A minibinder against a bacterial DUF4258 domain-containing protein

The starting design is a 72-residue minibinder that lays one helix across a largely hydrophobic face of its target, a bacterial DUF4258 domain-containing protein, and pairs a short strand with one of the target's strands.

Target sequence: MPHFFEEMANDNLAFSDIEMAIANGRIRRKFTRDPRGIRYEVVGRSTDGREIGIICRIKSTGKLLLITTYALEELR

Starting binder sequence: EEEEEEEEEEGEVVFDISDPAAEALLRRAEKKFSEDQVVAFMILLAIAAQRGASYEELLSIFERFKRRVLKQ

Structure prediction before any mutation:
Amino acid sequence: MPHFFEEMANDNLAFSDIEMAIANGRIRRKFTRDPRGIRYEVVGRSTDGREIGIICRIKSTGKLLLITTYALEELR
Amino acid sequence: EEEEEEEEEEGEVVFDISDPAAEALLRRAEKKFSEDQVVAFMILLAIAAQRGASYEELLSIFERFKRRVLKQ
């Protein structure tokens, strides 16, 4: 089981949560000096109010590698 | 300016666009959206495709994403 999906399950993130976070969010970080490919951090707020982060890389082959995802508690 | 090249443990989900229909959607996105928006779309495609999404589902994702980004 890929780590990315394990993290989704650990945080109870459904596809709709990710889609909403992307729709509300933007790329917060872009690491263009990485020789393995540009690494991106996408951040946005999901339906339940949690801040969702997504880390991925675009490899030199053009393929997307999903690295991990996370959610912060909605205590605010 | 600090270099934040620290890697978290790499789990691996590879977006595989060997399906011609999925590849065509990505090419359409590349023509209409910025590079950053294409990356965002690729994330959605990768998750959906890994979960066995049909072409119709991928197309629905594309249309919703397009509507959001073109409303600007």
């Amino acid at each position: 089981m890929p780590h990315f999906f394990e993290e989704m399950a650990n945080d109870n993130l459904a596809f709709s949560d990710i889609e909403m976070a992307i729709a509300n969010g933007r790329i917060r970080r872009k690491f263009t000096r990485d020789p393995r490919g540009i690494r991106y951090e996408v951040v946005g707020r999901s339906t339940d109010g949690r801040e969702i982060g997504i880390i991925c890389r675009i490899k030199s082959t053009g393929k997307l590698l999903l690295i991990t995802t996370y959610a912060l508690e909605e205590l605010r | 300016e600090e270099e934040e090249e620290e890697e978290e443990e790499e789990g691996e989900v590879v977006f595989d666009i060997s399906d011609p229909a999925a590849e065509a959607l990505l090419r359409r996105a590349e023509k209409k959206f910025s590079e950053d928006q294409v990356v965002a779309f690729m994330i959605l495609l990768a998750i959906a495709a890994q979960r066995g999404a049909s072409y119709e589902e991928l197309l629905s994702i594309f249309e919703r994403f397009k509507r959001r980004v073109l409303k600007q």

Binder V13 and F15 pair with target L66 and L64 through backbone hydrogen bonds. The binder's third helix sets V39, M42, I43, L44 and I47 against a surface that includes target F5, F15, I22, I58 and L66. From the binder's fourth helix, R64 forms a salt bridge with target E19 and R68 reaches target A23.

All structures and binding outcomes described here are computational predictions rather than measurements. Each design adds mutations to the best binder so far, called the reference, and they are carried forward only if that design becomes the reference itself.

The first design combines E7D, F15I, M42I and L44A. Binder E7 has no steady contact, binder F15 pairs with target L64, M42 touches target I58 and L64, and L44 lies against target F15, I18, E19 and I22. The combination is computed to be unfavorable. The pose shifts, and A44 only grazes the target, while I42 keeps target I58 alone. Lost leucine packing plausibly outweighs a new salt bridge from D7 to target R57 and the contacts of I15 with target L64 and L66.

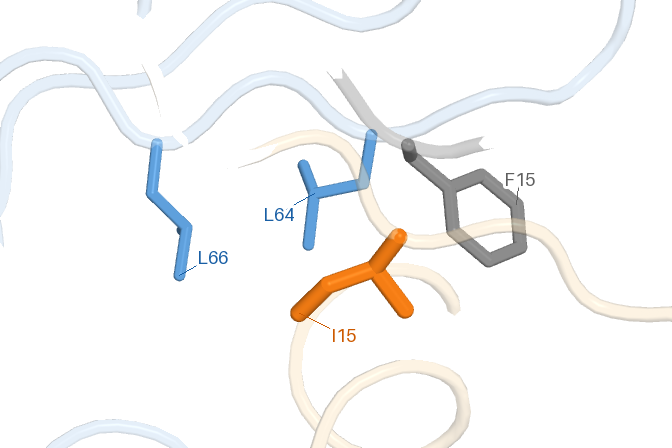
F15I is shown beside target L64 and L66, with the old side chain gray, the new one orange and target residues blue. The close-ups each come from a single predicted structure, whose polar contacts are dashed; the discussion ignores those that don't recur across predictions.

The next design carries E6D, D36E, A40R and R68K. Binder E6 has no steady partner, D36 touches target I27 and pairs with target K30, A40 grazes target I22, and R68 hydrogen-bonds to the backbone of target A23. Predicted affinity is higher, and this becomes the reference. R40 now hydrogen-bonds to the backbone of target I22, A23 and G25, while E36 stays on target I27, K68 bonds to target N24 and D6 remains free. Arginine suits the carbonyls exposed at a helix end, which may explain the gain, though it is not tested alone.

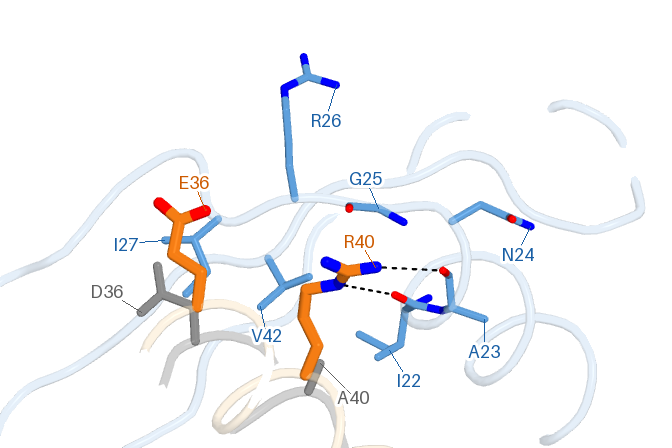
A40R and D36E are shown with target I22 through I27 and V42.

S18N and K68R alter a binder loop serine with no steady contact and the lysine beside target A23 and N24. Predicted affinity is about the same, so the reference stands. N18 brushes target K63, and R68 rests on target M20 and A23 without the hydrogen bond. Either long basic residue seems adequate here.

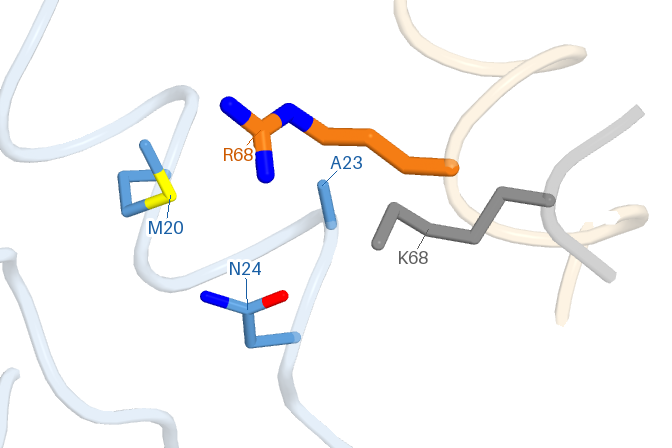
K68R is shown with target M20, A23 and N24.

Another design pairs S18N with F15V, at the strand residue bonded to the backbone of target L64. The modelled interface neither improves nor deteriorates appreciably. V15 keeps that bond and adds packing against the same leucine, while N18 finds no lasting partner. A main-chain interaction presumably depends little on which strand-compatible side chain is attached.

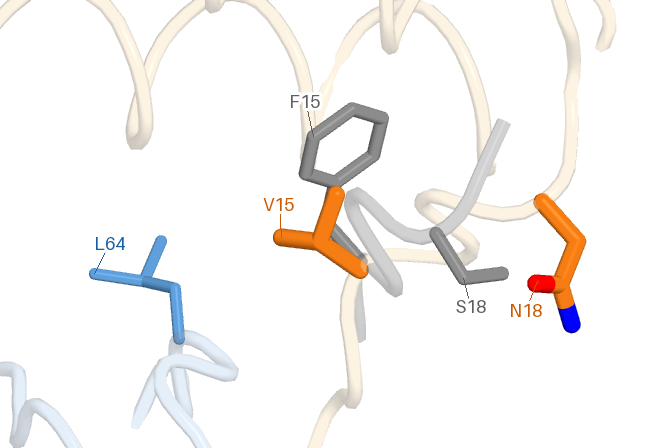
F15V and S18N are shown with target L64.

V14A, E36Q, R40D and I47V come together. Binder V14 skims target L64 and L65, E36 touches target I27, R40 holds the target backbone, and I47 meets target F4, F15, I18 and E19. This design is expected to be a weaker binder. A14 and Q36 keep similar contacts, but V47 loses target F4, and D40 merely touches target I22. Aspartate cannot donate arginine's hydrogen bonds, a likely cost to which the shorter valine may add.

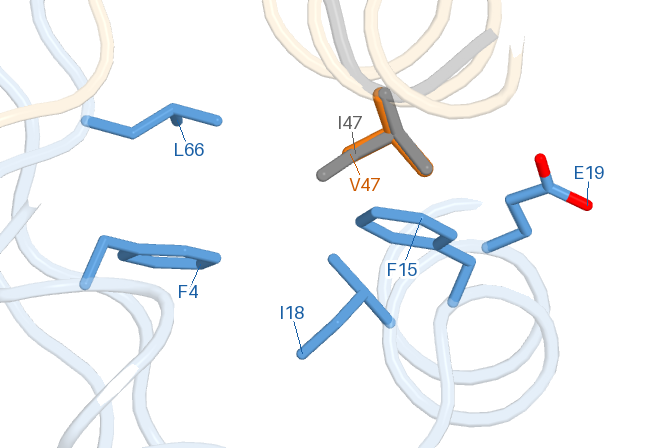
I47V is shown with target F4, F15, I18, E19 and L66.

The next mutations are E9L, E10Y, V39I and F65W. Neither glutamate has a steady contact, while V39 sits on target I27 and Y40 and F65 just reaches target A23. The set is expected to hurt. Yet Y10 gains target I67, I39 adds target I58, and W65 settles against target A23, with L9 still free. These contacts do not explain the decline.

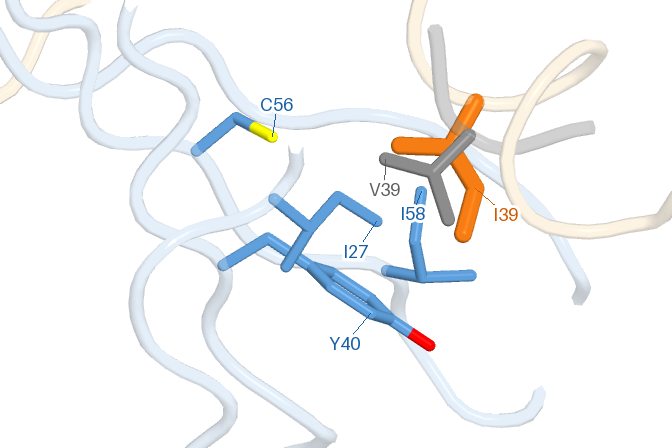
V39I is shown with target I27, Y40, C56 and I58.

E8Q and Q50A replace an unengaged glutamate and a glutamine lying on target F5. The pair is computed to be neutral and is not retained. Q8 hydrogen-bonds to target R36, and A50 still touches target F5, suggesting that this contact needs little of the glutamine side chain.

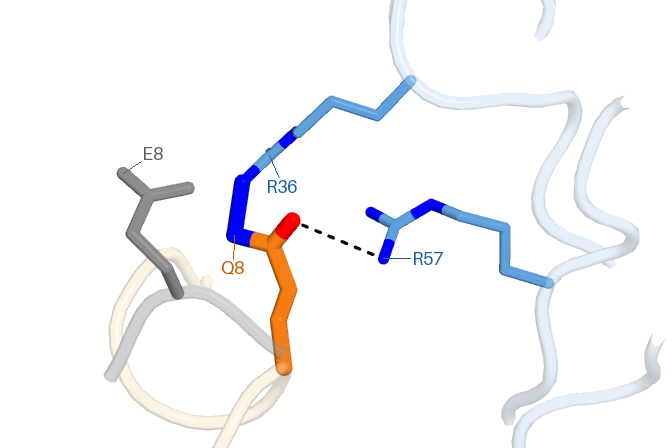
E8Q is shown with target R36 and R57, with the old binder laid onto the new pose.

F15I returns alongside A48V, changing the strand partner of target L64 and an alanine that grazes target E19. Predicted affinity is essentially unchanged. I15 preserves the backbone bond, and V48 meets the target's own F15. The apparent tolerance of F15I suggests that the first design suffers mainly from its other mutations.

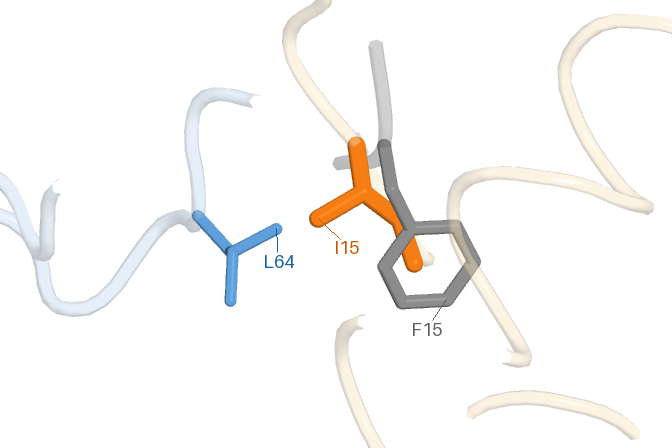
F15I is shown with target L64.

I43V and R51M both fall in the third helix. Binder I43 contacts target I22, C56, L64 and L66, while R51 leans on target F15 and forms a salt bridge with target E19. The modelled interface improves, giving a new reference. V43 fits against target I22, I54 and C56, and M51 spans target F5, M8 and F15. Binder L44 and A48 also gain target F15. A flexible nonpolar chain probably suits this aromatic patch better than a charged one, although the two mutations cannot be separated.

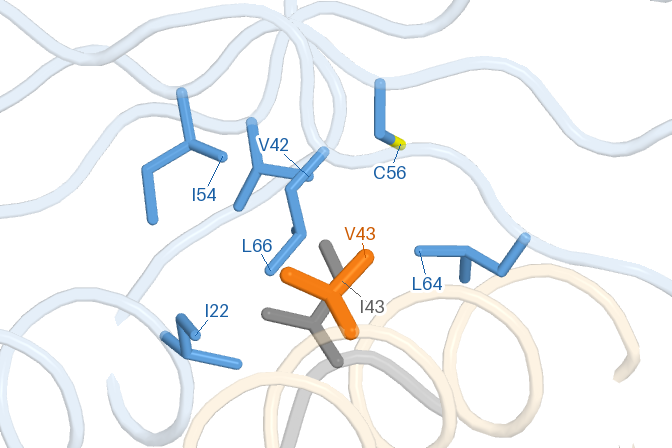
I43V is shown with target I22, V42, I54, C56, L64 and L66.

I17L and V39I modify a loop residue in slight contact with target G62 and the valine on target I27, Y40 and I58. The design is expected to bind about as well as the reference, which stays. L17 makes a backbone hydrogen bond with target G62 and touches target L64, but I39 loses target I58. These gains and losses may cancel.

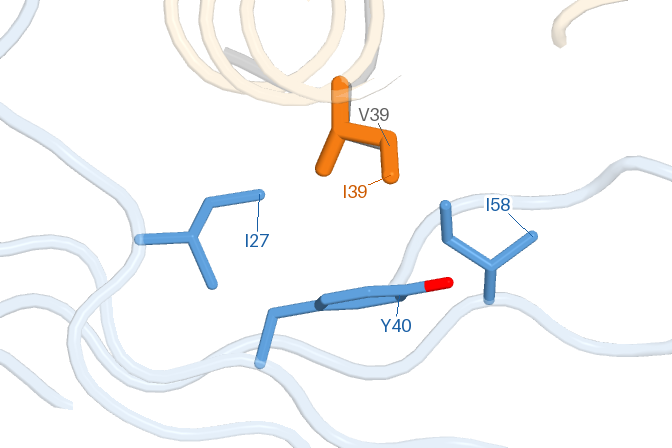
V39I is shown with target I27, Y40 and I58.

Another design introduces V13Q, V39W, I47V and M51E. Binder V13 lightly touches target L65, V39 covers target I27, Y40 and I58, and I47 and M51 share the patch around target F5 and F15. Predicted affinity is far lower. No reliable bound arrangement emerges, so new contacts cannot be assigned. Crowding by tryptophan and a charge placed against the hydrophobic patch are both possible causes.

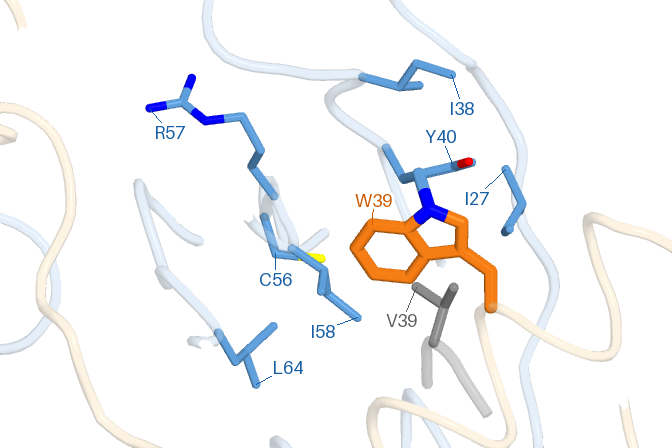
V39W is shown with target residues including I27, Y40, C56 and I58.

E12A and M42K are then tried with I17L and V39I. Binder E12 skims target P2 and L65, M42 rests on target I58 and L64, and I17 and V39 sit as before. The combination is computed to be favorable and becomes the reference. A12 lies against target L65, K42 makes only slight contact, and L17 and I39 repeat their earlier interactions. Salt bridges appear from binder E9 and D16 to target K59 and K63, respectively. Since I17L and V39I together are neutral, the gain probably requires E12A, M42K or both, perhaps through better seating of the strand.

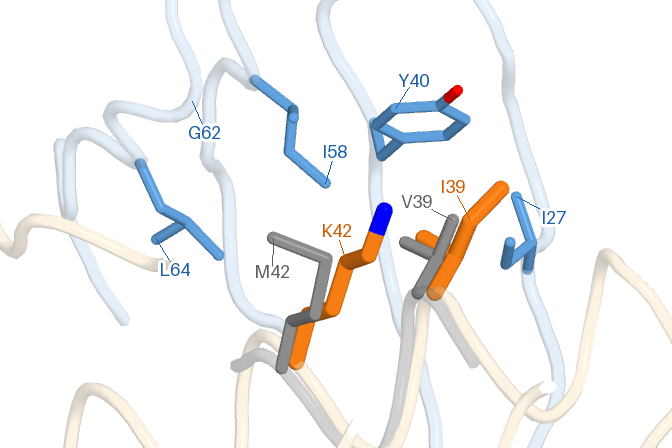
V39I and M42K are shown with target I27, Y40, I58, G62 and L64.

F15Y and I61V change the strand residue paired with target L64 and a fourth-helix residue touching target F15. They are expected neither to help nor to hurt. Both contacts persist, so the added hydroxyl and the missing methyl seem to matter little.

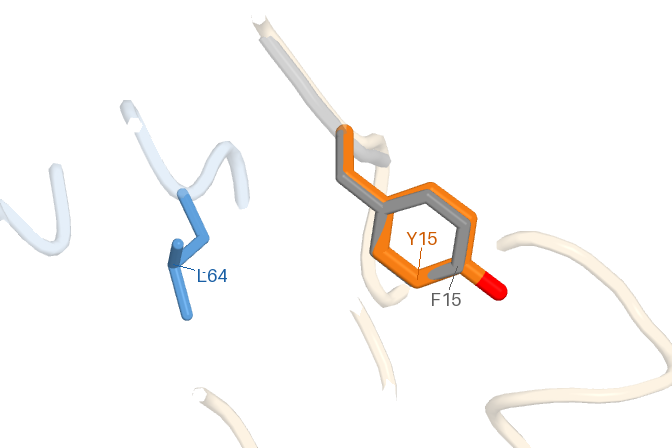
F15Y is shown with target L64.

I61V is next combined with E36D, at a glutamate that touches target I27 and hydrogen-bonds to its backbone. Predicted affinity holds about level, leaving the reference in place. D36 keeps the packing without the bond, and V61 still reaches target F15. That hydrogen bond therefore appears dispensable.

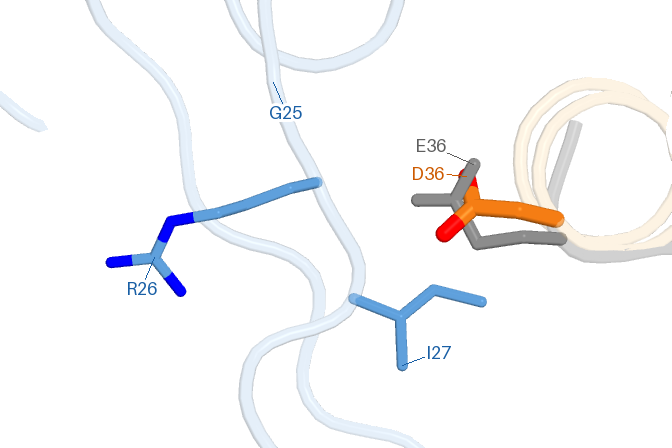
E36D is shown with target G25, R26 and I27.

R40W and R64D replace two arginines, the first bonded to the backbone of target I22, A23 and G25, the second paired with target E19. The modelled interface deteriorates sharply. W40 packs broadly, including against target I22, V42 and I54, but makes none of those hydrogen bonds, and D64 puts a negative charge near target E19. Added packing apparently cannot offset the combination of lost polar bonds and charge repulsion.

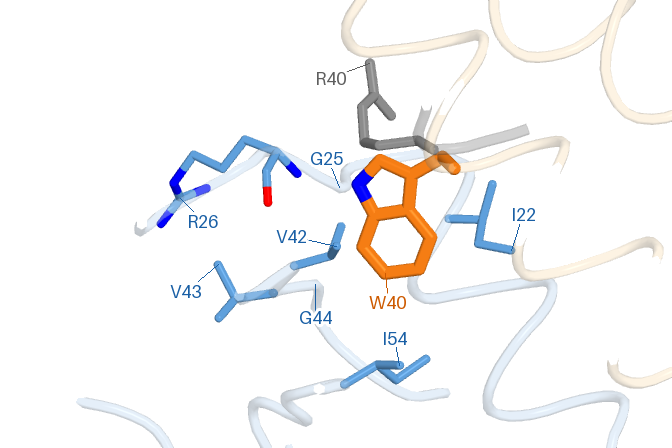
R40W is shown with target residues including I22, G25, V42 and I54.

The next set is R40M, V43M, M51W and K68W. Binder R40 holds the same backbone site, V43 touches target I22, M51 covers target F5, M8 and F15, and K68 rests on target A23. This is expected to be a much weaker binder. M40 lacks the hydrogen bonds, while M43 spreads across the target's strands, W51 keeps its partners and W68 bonds to the backbone of target A23. Binder L17 loses target G62 and L64. Losing arginine is a likely cost, and the added bulk may also unseat that loop.

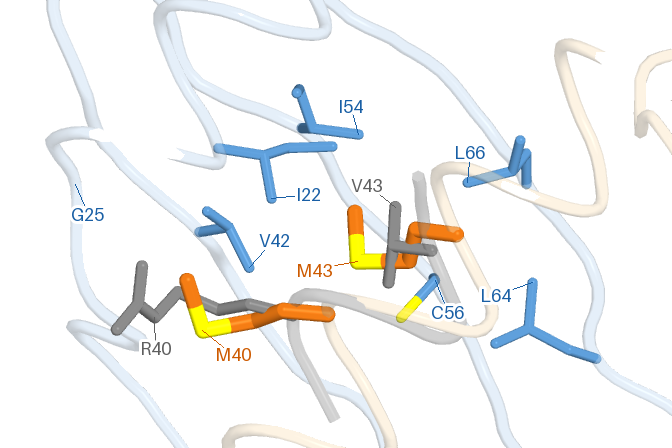
R40M and V43M are shown with target I22, G25, V42, I54, C56, L64 and L66.

E5H and R40T alter a loop glutamate that brushes target R36 and, again, the backbone-bonded arginine. Predicted affinity is lower. H5 has no steady contact, and T40 touches target I22 and V42 without hydrogen bonding. Binder D16, L17 and E36 also lose polar contacts. Threonine is probably too short to stand in for arginine, every replacement of which loses the same bonds, though always alongside other mutations.

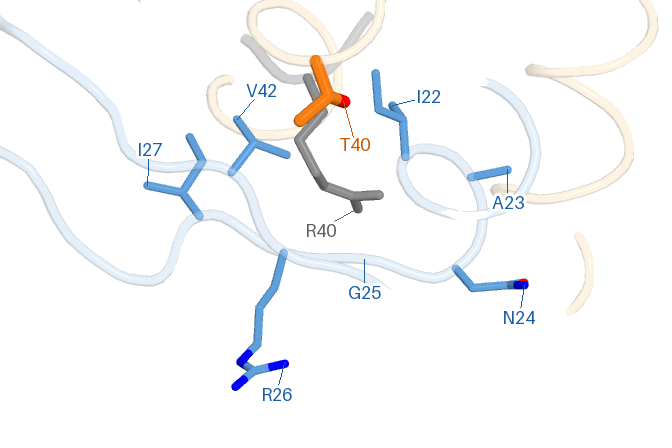
R40T is shown with target I22 through I27 and V42.

F33L and A53M change two binder loop residues, neither in steady contact with the target. The pair is expected to help, and the design becomes the reference. L33 remains unengaged, while M53 reaches target F15 and binder M51 loses target M8. Fuller cover of the target's aromatic ring is the likeliest explanation, though an indirect effect of F33L cannot be excluded.

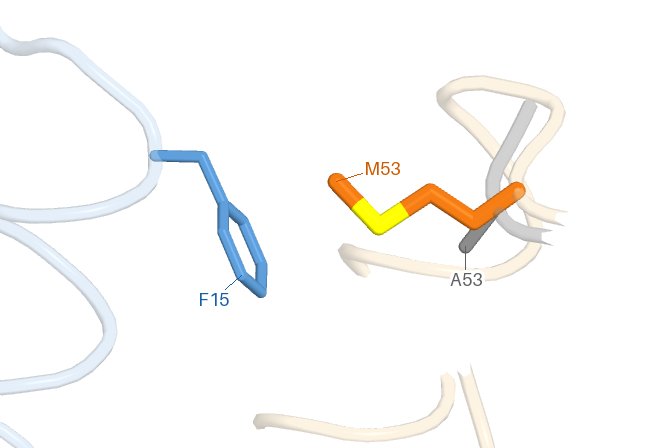
A53M is shown with target F15.

This design is the best overall, with predicted affinity far higher than at the start. It retains E6D, E12A, I17L, F33L, D36E, V39I, A40R, M42K, I43V, R51M, A53M and R68K.

Final binder sequence: EEEEEDEEEEGAVVFDLSDPAAEALLRRAEKKLSEEQVIRFKVLLAIAAQMGMSYEELLSIFERFKRKVLKQ

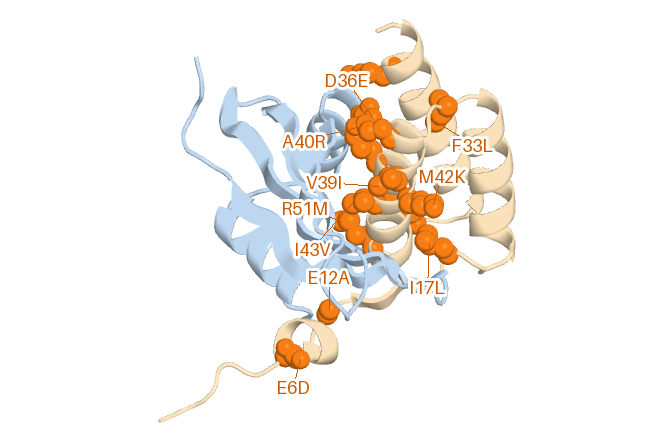
The whole final complex is shown with the target pale blue, the binder pale orange and the side chains that differ from the start as orange spheres.

The predictions favor a binder that combines backbone pairing, a hydrophobic helix face and well-placed polar anchors. Binder positions 13, 15 and 17 bond through their backbones to target L66, L64 and G62, and position 15 accepts aromatic or branched side chains. The helix face is best served by moderate aliphatic residues: valine or isoleucine at 39, valine at 43, leucine at 44 and isoleucine at 47. Methionines at binder 51 and 53 are favored around target F15. The clearest polar preference is arginine at binder 40, reaching the backbone of target I22, A23 and G25, with a positive residue at binder 64 opposite target E19. Binder positions 36, 61 and 68 tolerate conservative exchanges.

The predictions disfavor designs that replace binder R40, trim L44 or I47, put acidic residues at 51 or 64, or load 39 and 43 with larger side chains, although each warning rests on combined mutations. Extra contact alone is no assurance of higher predicted affinity, particularly when it comes at the expense of hydrogen bonds to the target's backbone.